The target is a SAM-dependent MTase RsmB/NOP-type domain-containing protein from an unclassified Psychrobacter.

Target sequence: MRTEEDIEQTALLQADILHNLWPQLKAGGYLLYVTCSILKQENVEQMQDFITHHNDAAVIEFTEACNWGIAQTIGRQCLPIDSESGDGFYYALLQKTAE

Starting nanobody (VHH), numbered sequentially along the chain: EVQLVESGGGLVQAGDSLRLSCTASGRTSGILVTAWFRQAPGKEREFVSVIFLAFGYTDYADSVRGRFSISADSAKNTVYLQMNSLKPEDTAVYYCAVILASGPVVVNPAAAMDHWGQGTQVTVSS

Modelled complex:
Amino acid sequence: MRTEEDIEQTALLQADILHNLWPQLKAGGYLLYVTCSILKQENVEQMQDFITHHNDAAVIEFTEACNWGIAQTIGRQCLPIDSESGDGFYYALLQKTAE
Amino acid sequence: EVQLVESGGGLVQAGDSLRLSCTASGRTSGILVTAWFRQAPGKEREFVSVIFLAFGYTDYADSVRGRFSISADSAKNTVYLQMNSLKPEDTAVYYCAVILASGPVVVNPAAAMDHWGQGTQVTVSS
Repeated sequence: MRTEEDIEQTALLQADILHNLWPQLKAGGYLLYVTCSILKQENVEQMQDFITHHNDAAVIEFTEACNWGIAQTIGRQCLPIDSESGDGFYYALLQKTAE
Repeated sequence: EVQLVESGGGLVQAGDSLRLSCTASGRTSGILVTAWFRQAPGKEREFVSVIFLAFGYTDYADSVRGRFSISADSAKNTVYLQMNSLKPEDTAVYYCAVILASGPVVVNPAAAMDHWGQGTQVTVSS
């Protein structure tokens, strides 16, 4: 079982990676965020925080045809029971808007 | 261990159509994104089109929007690029590339792609 401190450190690292990558993205470009985690602190909460701090980030919604996993406020969460490997995955897609 | 093979290139006349295929083999279950890039002689490689497979979302460079269409056949591990109304300026080597990585990935820069095909030549004569 991971401790709360371990989770916080992982979330901080993810945030640093995102902040370093975002400036490299051209307007109209995409950031695909995929983790093998089921923890909201690493997944949907990370994306919510990112959107709050980046007014040029727009969420790309899944299509109506997408019926796998669990829709989150941002992105979708695949649970371990829904995967052949037993891993959970989180998927979110952002686009950098033109100013 | 993913291998990508492009096919369908050739010499055509302006206004013609071609369909390129990018077939993946090996450990294909982790492919999240497939994109097409092209490189004309003496120019930098440029983005053409992308499909975000799990999302069912597609996008295109402005220069090809409305003329090119990207699609996927997951049963065949193949992504297609339908190129209509071809112009001489579409002449290039076309490459498919995929992203397998987990974690944050920036799609527009070619450096984000994990695996590249060998390329297929498309030549459009006037």

All structures and binding outcomes described here are computed predictions, not measurements.

## Step 1: F55E+G103I+V105L+N108T

In the starting binder, F55 of CDR2 rests against target L32, F62, Y91, A92 and L93. In CDR3, G103 and V105 form backbone hydrogen bonds with target V34 and L32, respectively, and N108 contacts target L25. With all four mutated, the variant underperforms in silico and is discarded. It has no reliably modelled pose. Placing a charged glutamate on a hydrophobic patch is a plausible cost, although no mutation is isolated.

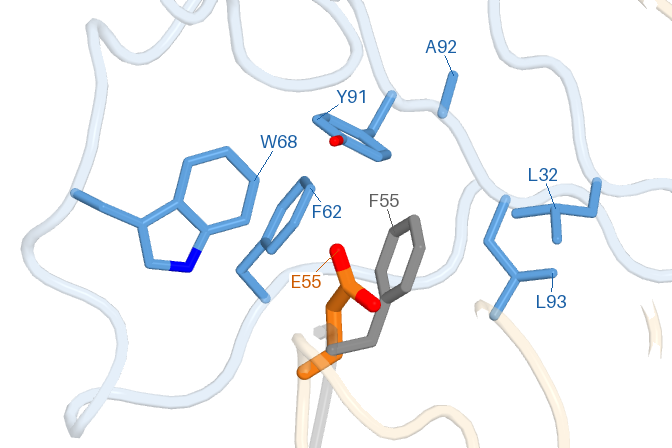
F55E laid onto the parent pose near target L32, F62, Y91 and L93, with the old side chain gray, the new one orange and target residues blue. Dashes in these pictures mark polar contacts in a single prediction; the text goes by what most predictions agree on, which may be fewer bonds.

## Step 2: F55W

Binder F55, on the patch around target F62, Y91 and L93, now changes alone to tryptophan. The variant outperforms the starting design in silico by a wide margin and becomes the parent sequence. W55 keeps the phenylalanine's contacts and adds target I60, suggesting that the larger indole covers this hydrophobic surface more fully. Binder A54 gains contact with target F62 and a backbone hydrogen bond with T63. Meanwhile, binder L32 trades target V34 for Y91, and binder Y57 loses its hydrogen bond to target Y30.

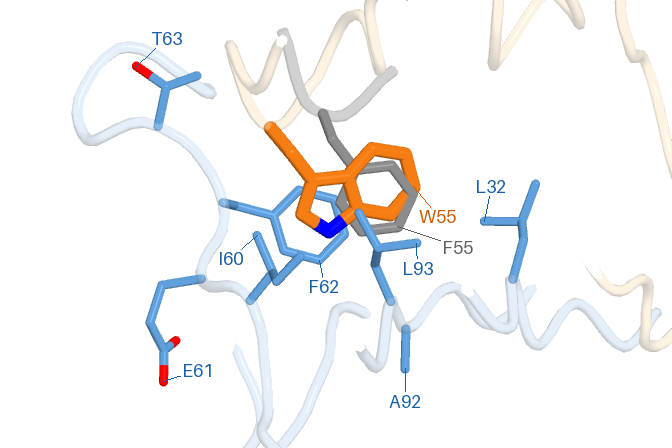
F55W among target L32, I60, F62, T63 and L93.

## Step 3: V106I

Binder V106, which lies against target L21 and L25, is lengthened to isoleucine. The variant performs on a par with the parent sequence in silico and is not kept. I106 touches the same residues, so the extra carbon appears to add little in this pose.

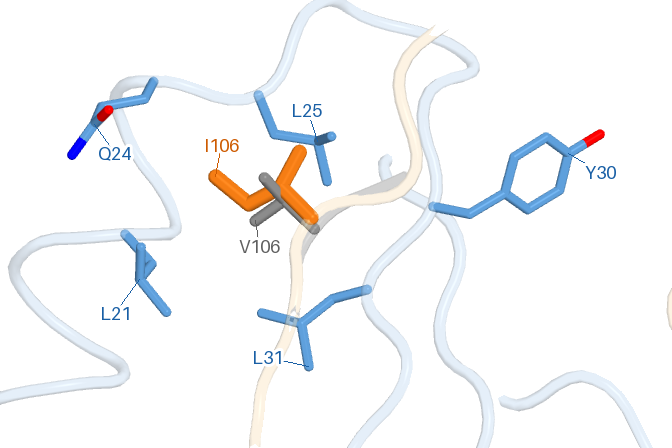
V106I beside target L21 and L25.

## Step 4: S29T+L32I+S102A+V105T

Binder S29 hydrogen-bonds to target E84, and binder L32 contacts target L32 and Y91. In CDR3, S102 grazes target V34, T35, C36 and F89, while V105 lies against target L32 and pairs with its backbone. In silico, the combination underperforms, leaving the parent sequence unchanged. T29 loses the hydrogen bond, binder I32 no longer reaches target Y91, and A102 grazes only V34, whereas T105 preserves the valine's contacts. These losses may add up, but their shares cannot be separated.

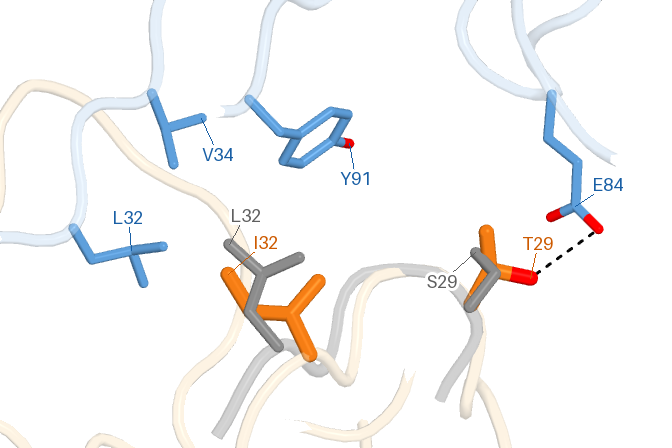
Binder L32I and S29T with target L32, V34, E84 and Y91.

## Step 5: A54L

Binder A54 touches target F62 and W68 and shares a backbone hydrogen bond with T63. Leucine outperforms alanine here in silico, so A54L joins F55W in the parent sequence. L54 lies against target W68 and Y91, giving up the F62 contact and the T63 bond. A larger aliphatic group against these aromatic rings probably buries enough surface to compensate. Elsewhere, binder P104 gains contact with target I17 and L18, and binder Y57 loses a hydrogen bond to target Q95.

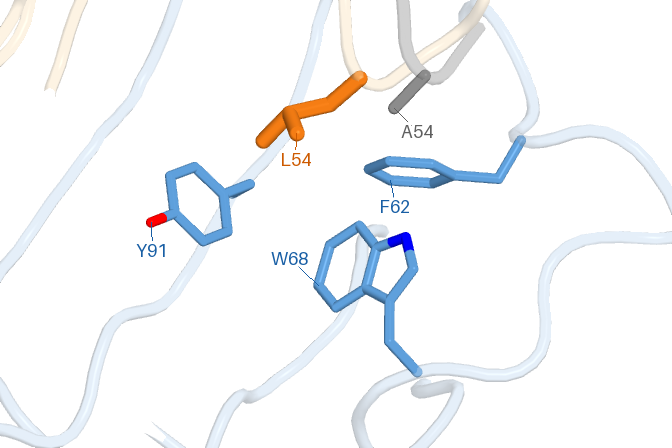
A54L with target F62, W68 and Y91.

## Step 6: W55F+G103P+N108D+A111T

Binder W55 covers the hydrophobic patch, G103 skims target L32 and V34, and A111 has no persistent partner. Binder N108 touches target L25 and hydrogen-bonds to the backbone of Q24 and K26. The four mutations together underperform in silico and are dropped. F55 loses target I60, though it gains a backbone bond with T63, and D108 loses the asparagine's hydrogen bonds. P103 gains packing against target V34, T35 and F89, while T111 stays unengaged. Given step 2, removal of the tryptophan is the likeliest cost.

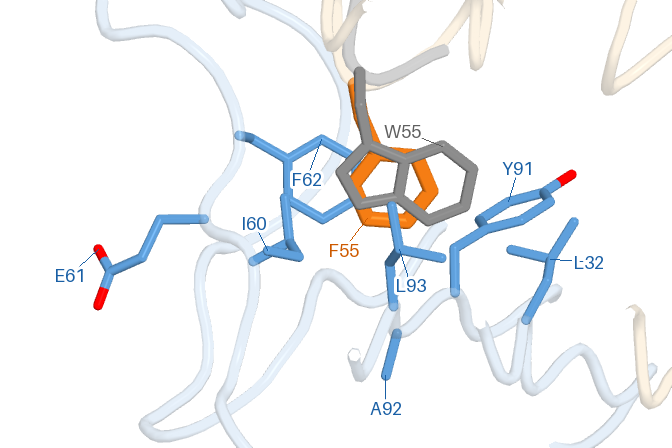
W55F among target L32, I60, F62, Y91 and L93.

## Step 7: A101Q

Binder A101, in contact with target L32, becomes glutamine. The result is level with the parent sequence in silico, and alanine stays. Q101 reaches target V34, F89 and Y91 and hydrogen-bonds to Y91. The cost of ordering and desolvating a flexible polar side chain may offset these contacts.

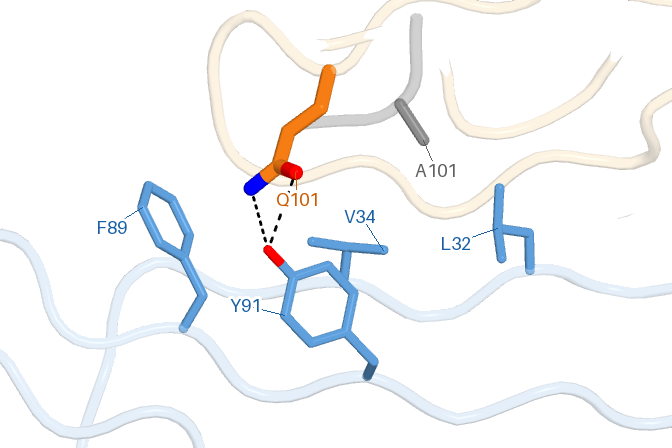
A101Q with target L32, V34, F89 and Y91.

## Step 8: V33G+F52I+P104E+V107I

Binder V33 lightly touches target L32, F52 lies against target Y30 and L93, P104 sits on target I17, L18 and Y33, and V107 pairs with the backbone of target Y30. This variant severely underperforms in silico and is rejected. No dependable pose emerges. Losing an aromatic ring and putting a charge on a nonpolar surface are both possible causes.

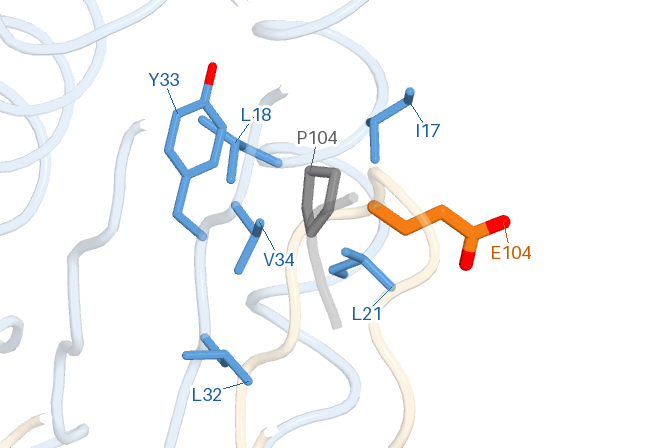
P104E laid onto the parent pose near target I17, L18 and Y33.

## Step 9: N108D

Aspartate replaces binder N108, which contacts target L25 and hydrogen-bonds to the backbone of Q24 and K26. Performance in silico is essentially unchanged, and the parent sequence stands. D108, whose carboxylate cannot donate hydrogen bonds, only brushes target K26, and binder P104 loses target I17. The asparagine's bonds therefore seem to contribute little to predicted binding.

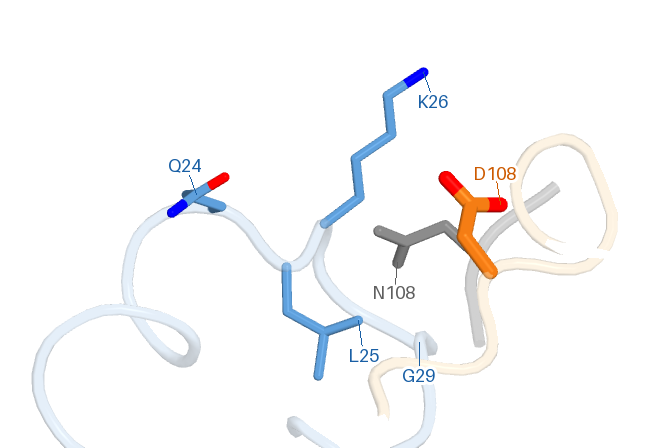
N108D beside target Q24, L25 and K26.

## Step 10: V33I+F52I+A101M+N108H

Binder V33 and A101 adjoin target L32, F52 contacts target Y30 and L93, and N108 meets target Q24, L25 and K26. The mutant falls far behind, underperforming the parent sequence in silico, and is not retained. It cannot be placed on the target with confidence, so contacts offer no explanation. F52I is shared with step 8, which makes it a suspect without isolating it.

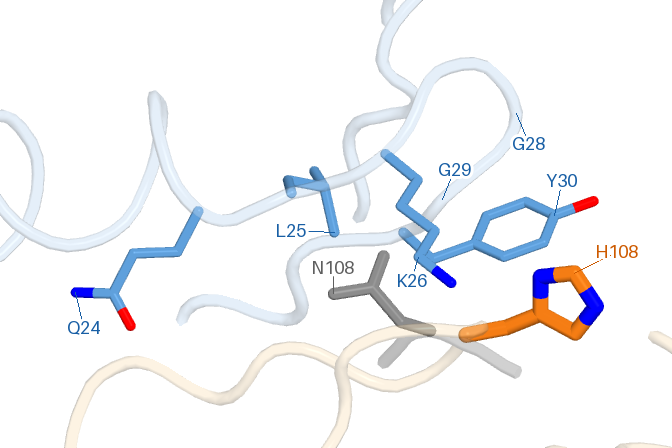
N108H near target Q24, L25, K26 and Y30.

## Step 11: F52I+W55S+D59S+V106G

Binder F52 and W55 cover the surface around target Y30, F62 and L93, D59 hydrogen-bonds to target Y30, and V106 contacts target L21 and L25. Shrinking all four gives a design that greatly underperforms in silico and is set aside. Its pose is uncertain, but so much lost side-chain volume probably strips packing from CDR2 and CDR3 at once.

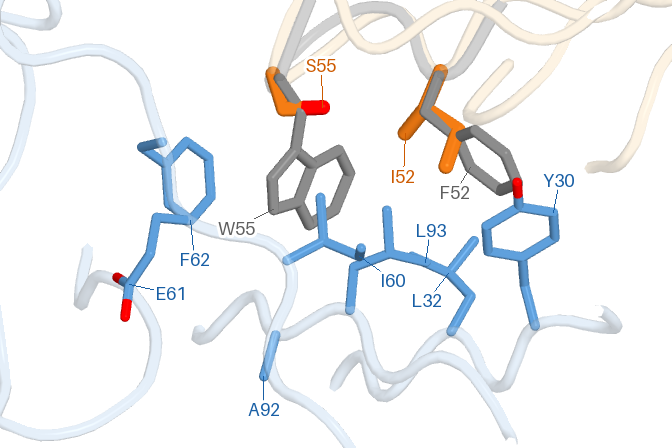
W55S and F52I laid onto the parent pose near target Y30, I60, F62 and L93.

## Step 12: P104S

The ring of binder P104 rests on target I17, L18 and Y33. Serine underperforms it in silico, so proline remains. S104 forms a backbone hydrogen bond with target V34 but lacks the ring's packing. Binder V105 loses its backbone bond with target L32, and V106 leaves target L21 and L25. New contacts, including binder V105 with target L18, apparently fail to compensate. Proline likely helps to shape CDR3 as well as supplying nonpolar surface.

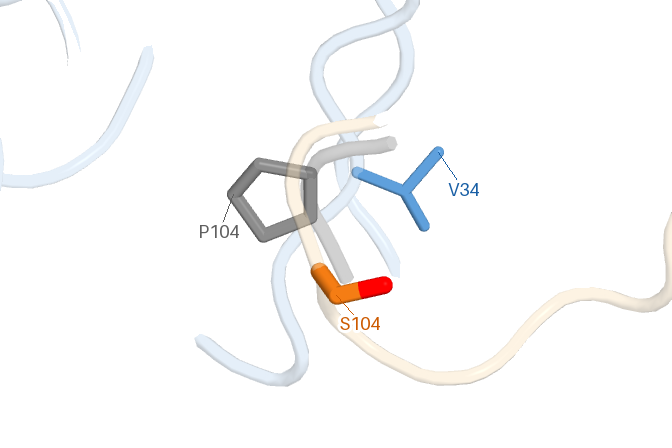
P104S beside target V34, with the parent binder laid onto the new pose.

## Step 13: S102Q

Binder S102, in marginal contact with target V34, becomes glutamine. The variant roughly matches the parent sequence in silico and is not adopted. Q102 makes the same glancing contact, suggesting that the added length finds no partner.

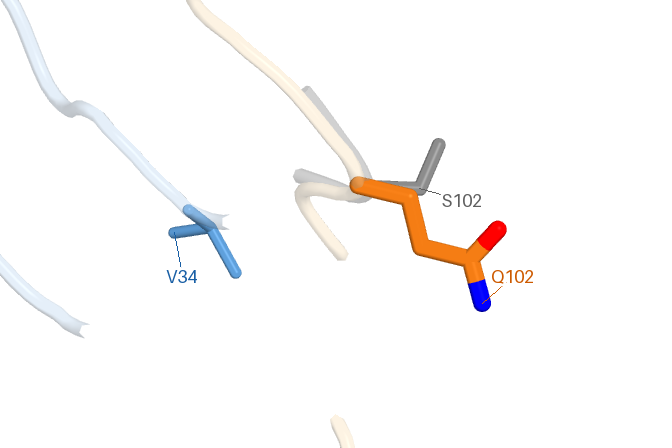
S102Q beside target V34.

## Step 14: V105F

Binder V105 meets target L32 through both packing and a backbone hydrogen bond. With phenylalanine in its place, the design underperforms in silico and is discarded. F105 keeps the bond but loses the packing, so the rigid ring probably fits this space poorly despite being hydrophobic.

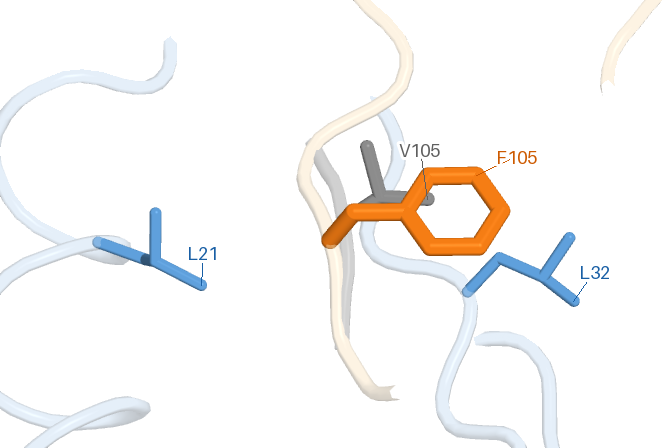
V105F with target L21 and L32.

## Step 15: P109V

Binder P109, which has no lasting target contact, changes to valine. The two sequences perform about equally in silico, and the parent sequence is retained. V109 also finds no partner, consistent with that result. Binder P104 loses target L18 and V106 loses target L25, without evident cost.

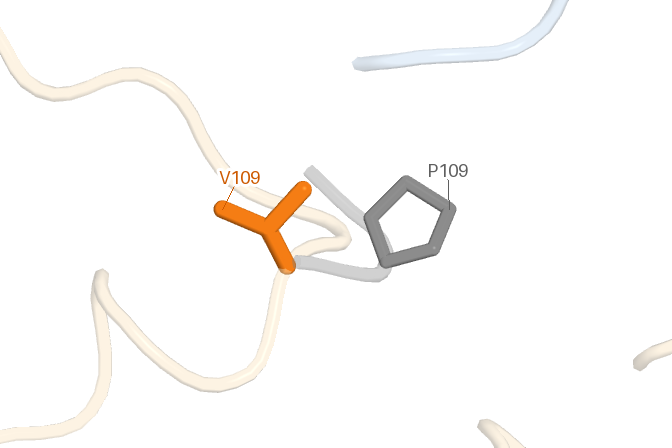
P109V with the parent binder laid onto the new pose and no target residue close enough to draw.

## Step 16: F52H+W55F+P104I+N108I

Binder F52 contacts target Y30 and L93, and W55 fills the adjacent hydrophobic patch. In CDR3, P104 sits on target I17, L18 and Y33, and N108 lies by target L25. In silico, this set underperforms heavily, and none of it is carried forward. No trustworthy pose is available. W55F undoes the large gain of step 2, and step 12 suggests that losing P104 may add to the cost.

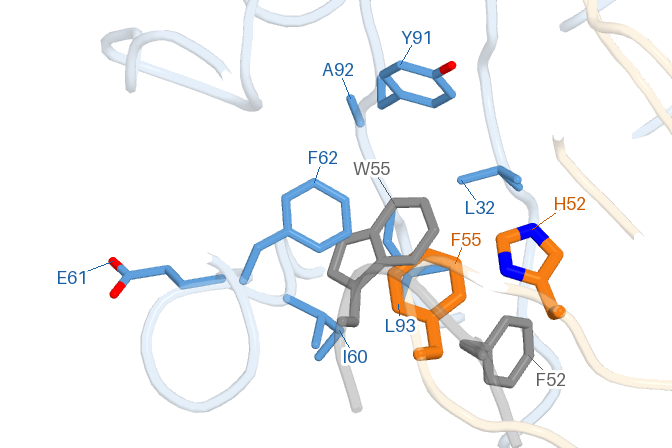
W55F and F52H near target L32, I60, F62, Y91 and L93.

## Step 17: A101Q+G103P+V105M+V106I

All four mutations fall in CDR3. Binder A101 touches target L32, G103 skims target L32 and V34, V105 pairs with the backbone of target L32, and V106 contacts target L21 and L25. The combination outperforms the parent sequence in silico and replaces it.

The pose shifts, and CDR3 appears to slide two residues along the target strand. M105 now pairs with the backbone of target V34 and V107 with that of target L32, while P109 reaches target Y30. I106 lies against target Q14, I17, L18 and Y33, as P104 gives up I17 and L18. P103 covers target V34, T35, C36 and F89, and Q101 hydrogen-bonds to target Y91. Because A101Q and V106I are each neutral alone, the gain may come from G103P, V105M or cooperation in the new register.

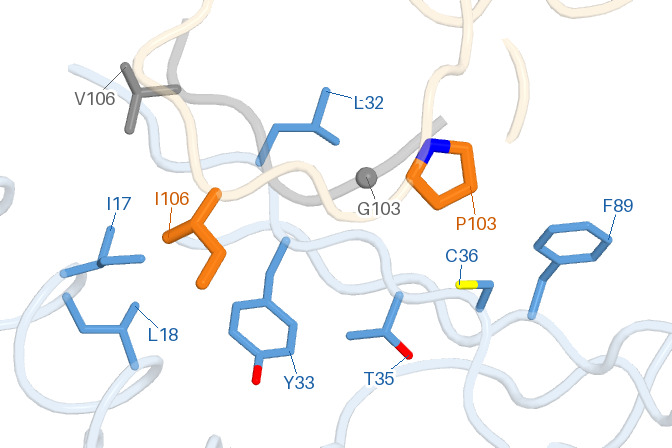
V106I and G103P with target I17, L18, Y33, T35, C36 and F89, the parent binder laid onto the new pose.

## Step 18: F52Y+W55Q+Q101H+P109H

Binder F52 contacts target Y30 and L93, W55 occupies the hydrophobic patch, Q101 hydrogen-bonds to target Y91, and P109 rests on target Y30. The variant underperforms in silico by a large margin and is rejected. In its shifted pose, Y52 keeps the same partners, while Q55 bonds to target Y91 but loses L32 and A92. H101 exchanges target Y91 for F89, H109 disengages, and binder Y57 and D59 lose their hydrogen bonds to target Y30. A polar amide replacing the indole and the loosening around Y30 are plausible causes, neither tested alone.

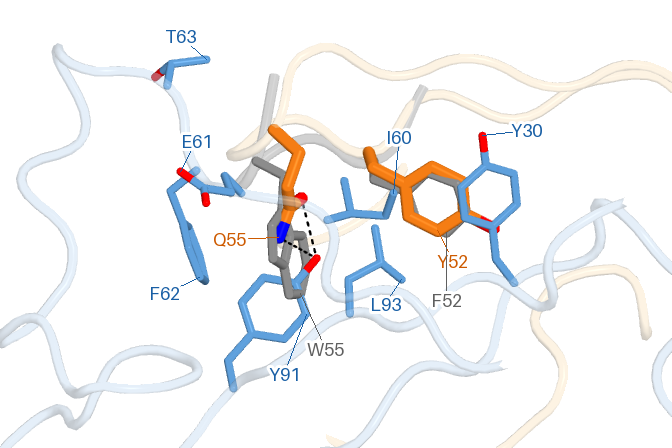
W55Q and F52Y with target Y30, I60, E61, F62, Y91 and L93.

## The resulting design and the target's preferences

The best design carries A54L+F55W+A101Q+G103P+V105M+V106I, from steps 2, 5 and 17. It far outperforms the starting nanobody in silico, and its interface is predicted with confidence.

Final sequence: EVQLVESGGGLVQAGDSLRLSCTASGRTSGILVTAWFRQAPGKEREFVSVIFLLWGYTDYADSVRGRFSISADSAKNTVYLQMNSLKPEDTAVYYCAVILQSPPMIVNPAAAMDHWGQGTQVTVSS

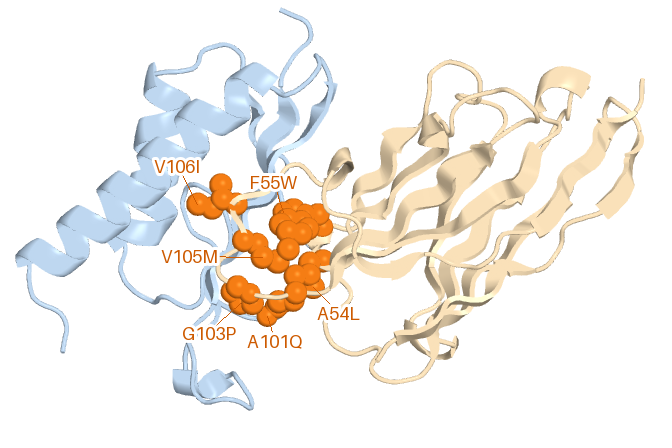
The final complex, with the target pale blue, the binder pale orange and side chains that differ from the start as orange spheres.

The predictions favor a CDR2 that covers the target's hydrophobic surface with large nonpolar side chains. The clearest evidence, from single mutations, supports tryptophan at binder position 55, against target L32, I60, F62, Y91, A92 and L93, and leucine at 54, against target W68 and Y91. Binder F52, Y57 and D59 gather around target Y30, the latter two through hydrogen bonds. Every variant that alters F52 fares far worse, although none alters it alone.

In CDR3, the predictions favor backbone pairing with the target strand at L32 and V34, flanked by nonpolar packing. In the best design, binder M105 and V107 provide the pairing, P103 and I106 the packing, and Q101 a hydrogen bond to target Y91. The four CDR3 mutations are supported only as a set.

The predictions disfavor phenylalanine at 105 and serine at 104 in the earlier register and, on evidence from combined mutations, small, polar or charged residues at 55. Single changes at 102, 108 and 109 make little difference. Overall, predicted binding to this target responds more to well-fitted hydrophobic packing than to added side-chain hydrogen bonds.